# A minibinder on the strands of an RHS repeat protein

A tryptophan stands out from the strands that form this binding site, on an RHS repeat domain-containing protein from Escherichia coli. Tyrosines and aliphatic side chains extend the surface, with charged residues scattered among them.

Target sequence: DPLQQNTRYQYDRHGQVVQITDARGGNKYLQWNEDGQLTRHTDCSGSQTTWFYDERTRLIRMTDAQSHSTRYGYDDNGHLVEVILADGRTAHYQPDAAG

The binder is a helical protein of 89 residues, whose second helix makes most of the starting contacts.

Starting design: MSLELIAALSEQQDDPAFKEVANNFFLLGVHAIQLMDSGDKSDDLKEKFKAAYENFQQILQQFSSEDKENKEAFIDYTNAFEEILRLLQ

Structure prediction before any mutation:
Amino acid sequence: DPLQQNTRYQYDRHGQVVQITDARGGNKYLQWNEDGQLTRHTDCSGSQTTWFYDERTRLIRMTDAQSHSTRYGYDDNGHLVEVILADGRTAHYQPDAAG
Amino acid sequence: MSLELIAALSEQQDDPAFKEVANNFFLLGVHAIQLMDSGDKSDDLKEKFKAAYENFQQILQQFSSEDKENKEAFIDYTNAFEEILRLLQ
Repeated sequence: DPLQQNTRYQYDRHGQVVQITDARGGNKYLQWNEDGQLTRHTDCSGSQTTWFYDERTRLIRMTDAQSHSTRYGYDDNGHLVEVILADGRTAHYQPDAAG
Repeated sequence: MSLELIAALSEQQDDPAFKEVANNFFLLGVHAIQLMDSGDKSDDLKEKFKAAYENFQQILQQFSSEDKENKEAFIDYTNAFEEILRLLQ
């Protein structure tokens, strides 16, 4: 497993990672919503990144520990078409015909 | 590069484009760990990993072009994730 190097993981009853402990003993915590989507990461200093989803379970905003937000836009078919970074840089994606 | 290193760099870096790439890489890595540690490799875990991989690739393509060294560092991890996808077929 190329991603496991002296790192320990704890899981909830659904198999989702809720705690990561690094080799130095530092802990990071993860929270998940009922749809299995990550909503919060808390590092060992208490700094948090938060992900927000709409009623259709689509990611609409991510907010970092400095309160800077990235926003996500979707077309009528639910495909991601826009990412707007906190500094205004914007990515636009063409919808993929295969979905 | 490990999930802990990427998370730490994301916290220290002020560039929103780097933060976006690093945060998506972190999420992809968490899904990979959940899938790889699962004994049953359920369709749900496979689908969540595949969706995270596709999203990360889109973000990487758009936001990594400014720094070739950072792009190259993520390419090696991309190859590892592609191998995981191949083995899940």

All structures and outcomes here are computed, and none has been confirmed by experiment. Every change is in the binder, and each variant is built on the best design so far and compared with it.

## Helix 2 and its neighbours

L27V/H31Y/E54F/Q58N produces tighter predicted binding than the starting design. The shorter Val27 rests on the target's Trp51, whereas leucine met the target's Leu38. Binder His31 only grazed the target's Trp32, the tryptophan introduced above, but Tyr31 lies against it, plausibly because its larger ring reaches farther.

On the binder's third helix, Asn58 keeps the contact with target Tyr93, and position 54 has no steady partner before or after. A salt bridge from binder Glu66 to target Arg89 is lost. No single change can take the credit, and all four are carried forward.

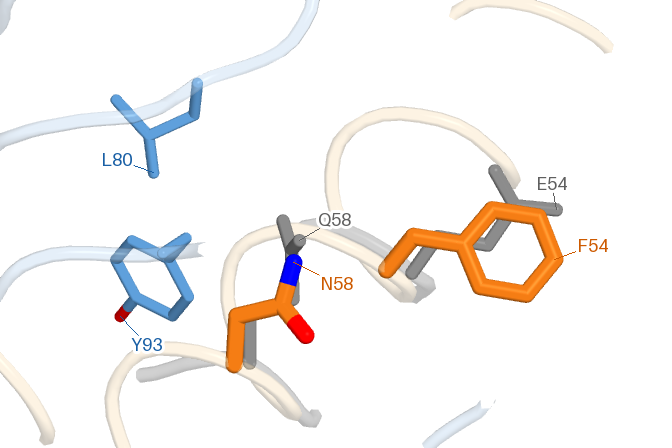
Q58N and E54F near target Leu80 and Tyr93, with old side chains in gray, new ones in orange and target residues in blue. Dashes in these pictures mark polar contacts in a single prediction; only those that persist from model to model count as bonds in the text.

E20H/F26Y/K48I is predicted to underperform the best design so far by a wide margin. The variant cannot be placed reliably on the target, so only the old contacts offer clues. Binder Glu20 hydrogen-bonded to target Tyr72, and binder Lys48 to the backbone of target Asp35. Binder Phe26 sat among the target's Ile20, Leu30, Leu38 and His41, a largely nonpolar patch that may have no use for an added hydroxyl.

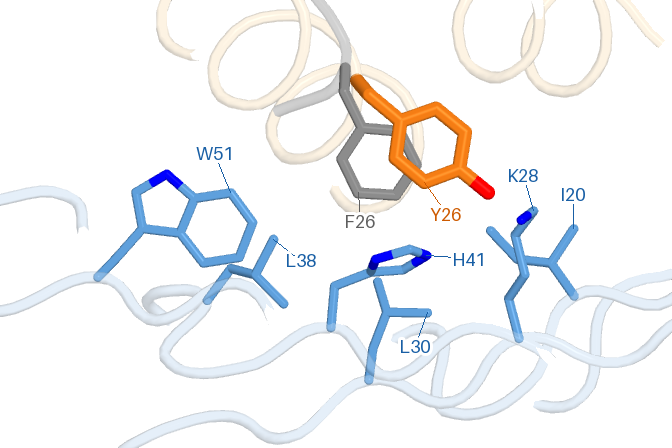
F26Y, laid onto the earlier pose, among target Ile20, Leu30, Leu38 and His41.

The E4R/E11G/N23D/N58R changes sharply reduce predicted affinity and leave the binding mode uncertain. Binder Glu4 hydrogen-bonded to the target's Thr7 and lay against its Asp22 and Lys28, and that lysine could repel an arginine. In the binder, Gly11 may also loosen helix 1, Asp23 puts a charge where asparagine touched target Met62, and Arg58 adds bulk by target Tyr93.

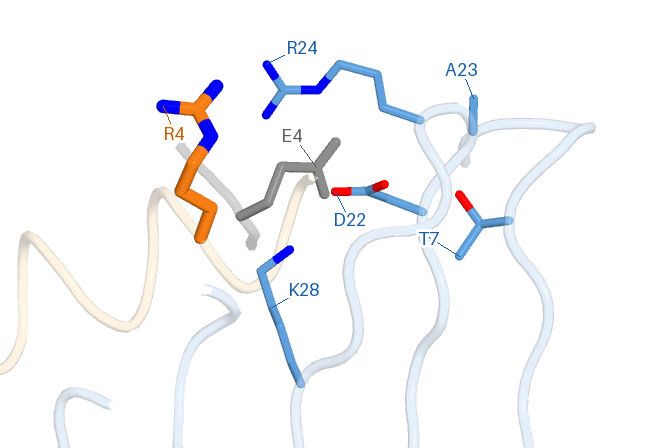
E4R beside target Thr7, Asp22 and Lys28.

For L3I/K19E/I33M/N55D, the modelled binding outcome is a heavy loss, with no dependable placement. Binder Lys19 formed a salt bridge with target Asp64 and a hydrogen bond to target Gln66, so glutamate would set acid against acid. That is a likely cause, although the changes at binder positions 3 and 33 also alter side chains that rested on target Tyr9.

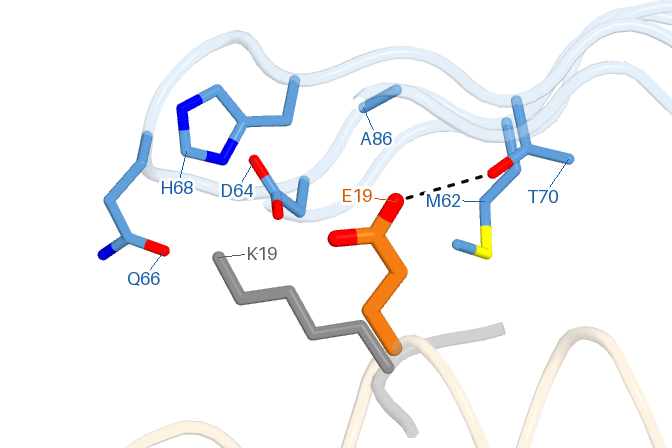
K19E near target Met62, Asp64 and Gln66.

The affinity computed for P16A/A17E/S38A/K48N trails far behind that of the best design so far. Binder Pro16 lay on the target's Leu85 and Asp87, binder Ser38 on target Tyr11, and binder Lys48 on the target's Asp35–Gly36 loop. With no trustworthy structure for the variant, these contacts do not reveal which change does the harm.

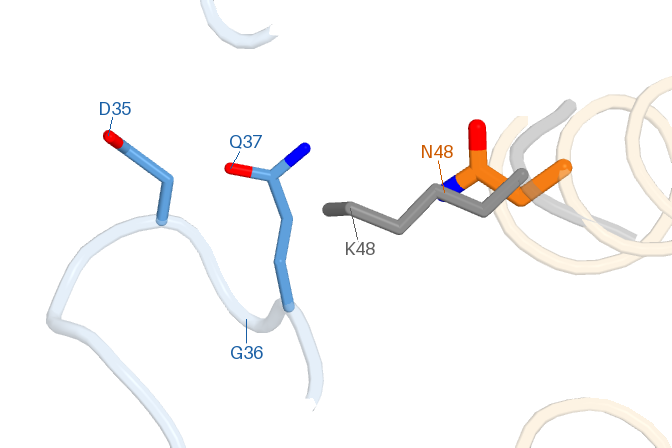
K48N, superimposed on the earlier pose, beside target Asp35, Gly36 and Gln37.

E20V/F26Q/Q62F/F63W appears strongly detrimental to predicted binding, and no clear complex emerges. Valine cannot make the hydrogen bond from binder Glu20 to target Tyr72, while glutamine offers a polar amide to the nonpolar patch under binder Phe26. Larger side chains at binder positions 62 and 63 might also crowd target Ala91, which both original residues touched.

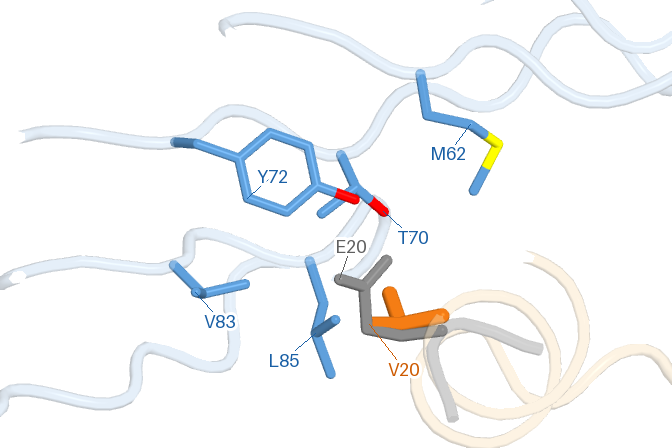
E20V, set on the earlier pose, near target Thr70, Tyr72 and Leu85.

## Around the target's Tyr9, Trp32 and Asp43

V30M/Q34L/D37W produces much looser predicted binding, without a settled orientation. Binder Val30 nestled against the target's Val17, Leu30 and Trp32, and binder Asp37 touched target Tyr11. Both replacements need more room. Binder Gln34 hydrogen-bonded to the backbone of target Val17, which a leucine side chain cannot do.

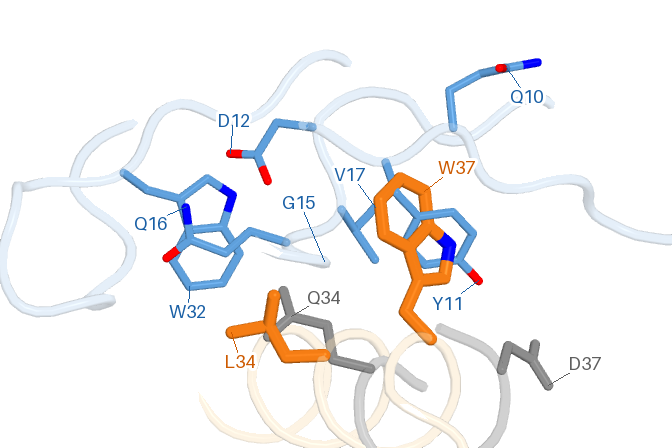
Q34L and D37W, laid onto the earlier pose, with target Tyr11, Gln16, Val17 and Trp32.

I33Q roughly matches the best design so far in predicted binding. Glutamine leans on target Tyr9 as isoleucine did, suggesting that its methylene groups can serve in place of a fully nonpolar side chain. Binder Glu20 picks up a contact with target Thr70, but the variant is not kept.

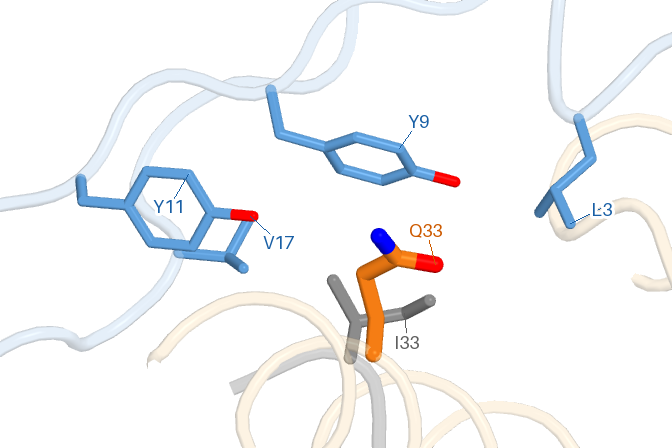
I33Q beside target Tyr9, Tyr11 and Val17.

The E11R/D40T/F63V changes greatly reduce expected affinity, and the new contacts cannot be assigned. Binder Glu11 sat close to the like-charged target Asp43, so arginine looks attractive on charge alone. However, the target's Lys28 is also nearby, and shrinking binder Phe63 removes a ring that covered target Leu85 and Ala91. Either could outweigh any relief of repulsion.

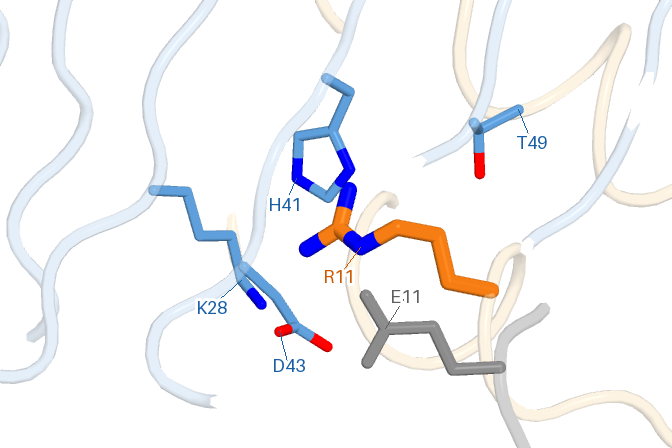
E11R, placed on the earlier pose, near target Lys28, His41 and Asp43.

For V30W, the computed binding outcome is a large loss. This change alone is enough to leave the binder without a convincing position on the target. Valine fitted against the target's Val17, Leu30 and Trp32, and the natural inference is that an indole is too large to let helix 2 lie there.

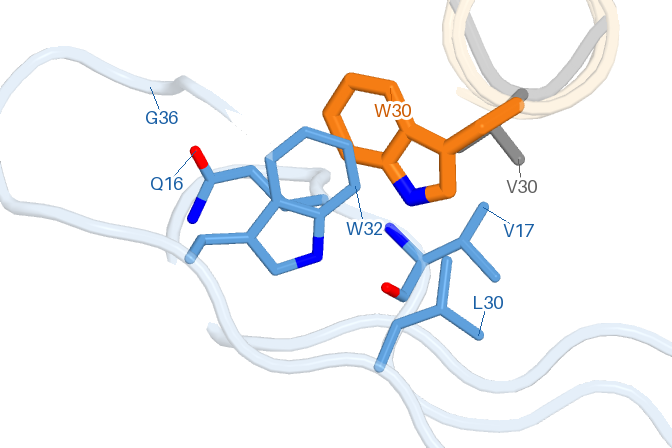
V30W, overlaid on the earlier pose, against target Val17, Leu30 and Trp32.

## Along helix 3

The predicted affinity conferred by I33Q/K48N/N55I exceeds that of the best design so far. Binder Asn48 hydrogen-bonds to the target backbone at Asp35 and Gly36, where lysine bonded only to Asp35. Binder Ile55 finds a nonpolar partner in target Leu59, whereas asparagine merely brushed target Leu80. Binder Gln33 stays on target Tyr9.

New hydrogen bonds also join binder Glu20 to target Thr70 and binder Tyr31 to the backbone of target Leu38. Since I33Q alone was neutral, the gain probably involves position 48, position 55 or both. K48N, earlier part of a losing variant, is evidently acceptable in this company. All three changes are kept.

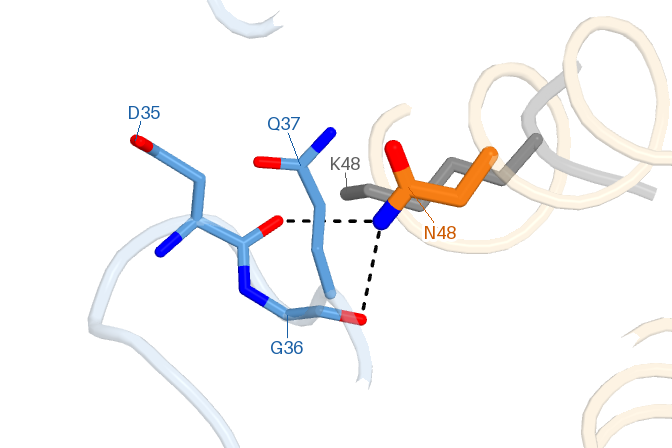
K48N with target Asp35, Gly36 and Gln37.

I59T appears beneficial to modelled binding and is carried forward. Isoleucine only skimmed the target's Tyr72, Val83 and Tyr93, while the smaller threonine settles onto Val83. Binder Phe63 now reaches that valine too, so trimming position 59 may let helix 3 seat more closely. Elsewhere, binder Glu4 gains packing against target Thr7, and the intermittent salt bridge from binder Glu66 to target Arg89 drops out.

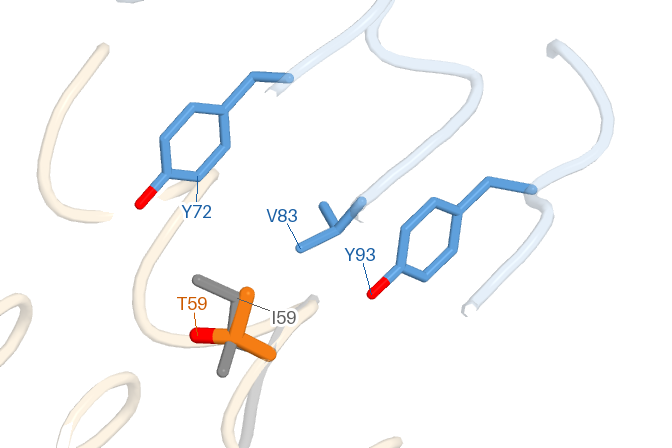
I59T among target Tyr72, Val83 and Tyr93.

Q62N produces about equivalent predicted binding. The shorter amide touches the target's Ala91 and Tyr93 just as the longer one does, so the extra methylene seems to matter little. The binder retains Gln62.

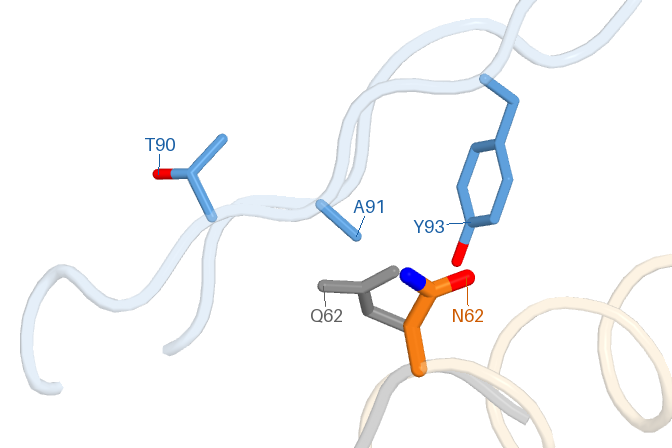
Q62N next to target Thr90, Ala91 and Tyr93.

E11S/D37S/F54W/Q62R is computed to fall far short of the best design so far, with its placement unresolved. Binder Asp37 hydrogen-bonded to target Tyr11, and binder Phe54 had by now come to rest on target Leu80. Tryptophan there, or arginine beside the target's Ala91 and Tyr93, could crowd helix 3. Removing the acid near target Asp43 does not rescue the combination.

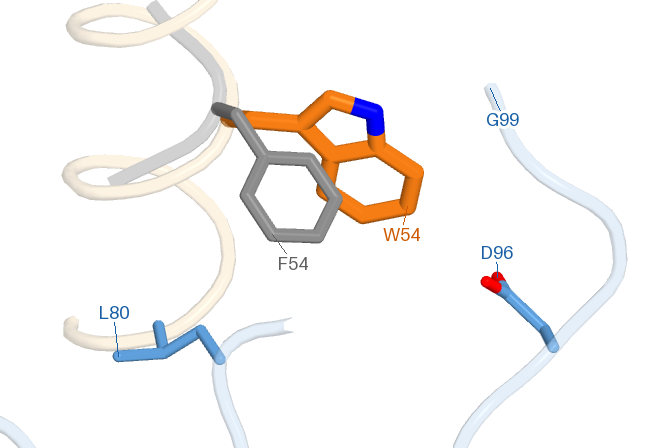
F54W, mapped onto the earlier pose, near target Leu80, Asp96 and Gly99.

## Helix 2 and the loop before it

The D15F/V27H/I55V changes markedly reduce predicted affinity, and no reliable arrangement is found. Phenylalanine cannot keep the salt bridge from binder Asp15 to target Arg89. Histidine brings a polar ring to the spot where binder Val27 met target Trp51, and shortening binder Ile55 may weaken its contact with target Leu59. These effects cannot be separated.

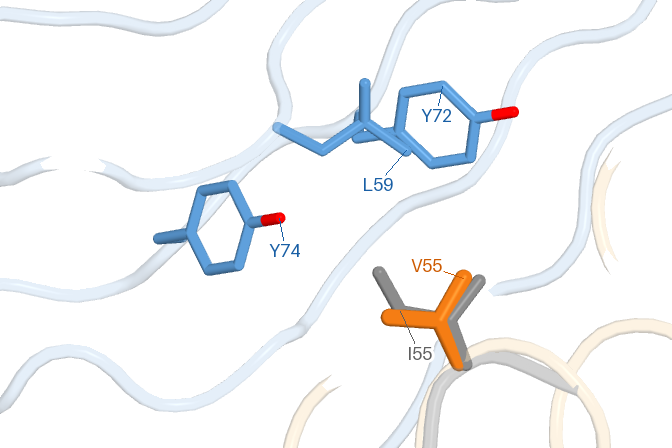
I55V, laid onto the earlier pose, with target Leu59, Tyr72 and Tyr74.

For E20Y, the expected binding outcome is a steep loss, and the bound geometry becomes doubtful. Binder Glu20 hydrogen-bonded to the target's Thr70 and Tyr72 while lying against its Leu85. A bulky, rigid phenol probably cannot reproduce that fit. The earlier losses with histidine and valine here agree with a need for glutamate, although those variants carried other changes.

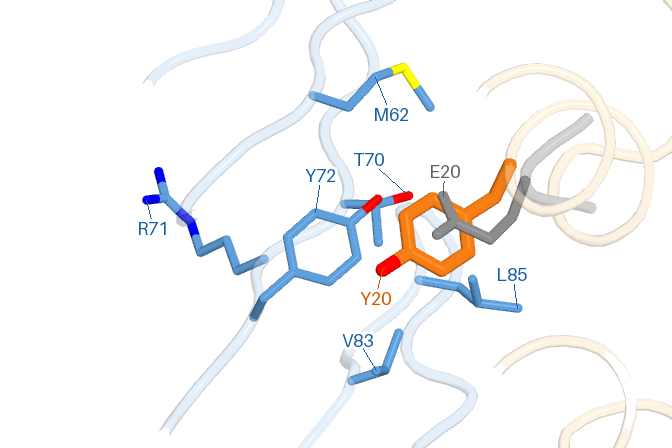
E20Y, superimposed on the earlier pose, among target Thr70, Tyr72 and Leu85.

The affinity predicted for M36L/D37A/T78L/L88I exceeds that of the best design so far, and all four changes are kept. Binder Ala37 still touches target Tyr11 but gives up the hydrogen bond that aspartate made. Binder positions 36, 78 and 88 have no steady target partner before or after, so the contacts do not explain the gain. Alanine and leucine favor helices more than aspartate and threonine do, which might steady the fold.

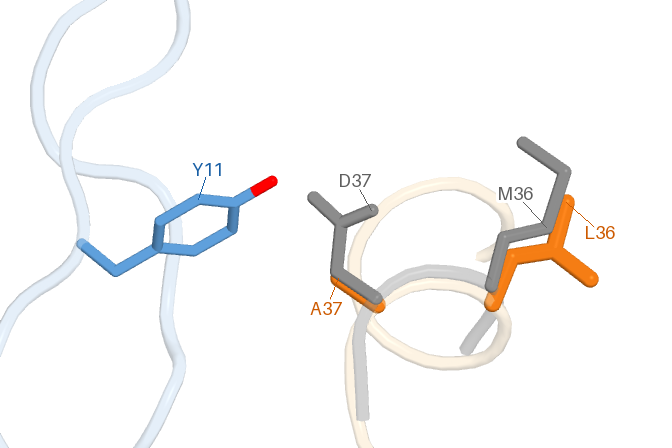
D37A and M36L with target Tyr11.

## The whole interface

This last variant is the best overall, with far better predicted binding than the start and a confidently modelled interface. It carries L27V/H31Y/I33Q/M36L/D37A/K48N/E54F/N55I/Q58N/I59T/T78L/L88I.

Final design: MSLELIAALSEQQDDPAFKEVANNFFVLGVYAQQLLASGDKSDDLKENFKAAYFIFQNTLQQFSSEDKENKEAFIDYLNAFEEILRLIQ

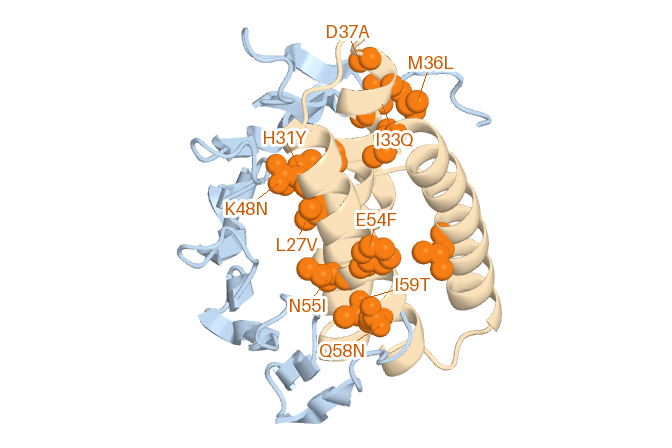
The final complex, with the target in pale blue, the binder in pale orange and side chains that differ from the start as orange spheres.

The predictions favor a binder whose second helix presents a closely fitted, largely nonpolar face. Binder Phe26 covers the target's Ile20, Leu30 and His41, binder Val27 meets target Trp51, and the binder's compact Val30 and aromatic Tyr31 share target Trp32. On helix 3, they favor a small threonine at position 59 against target Val83, accompanied by binder Ile55 on target Leu59 and binder Phe63 over target Val83, Leu85 and Ala91.

The favored polar residues have specific partners. Binder Glu20 bonds to target Thr70 and Tyr72, while the binder's Lys19 and Asp15 pair with the target's Asp64 and Arg89, respectively. Amides at binder positions 34 and 48 reach the target backbone. There is latitude at binder position 33, which accepts isoleucine or glutamine, and at 62, which accepts either amide.

The clearest things to avoid are large aromatic rings at binder positions 20 and 30, where a single change is enough for a severe predicted loss. Reversing the charge of binder Glu4 or Lys19, adding polarity at Phe26, removing the amide of Gln34 and resizing Phe63 also look unfavorable, though that evidence comes only from variants with several changes.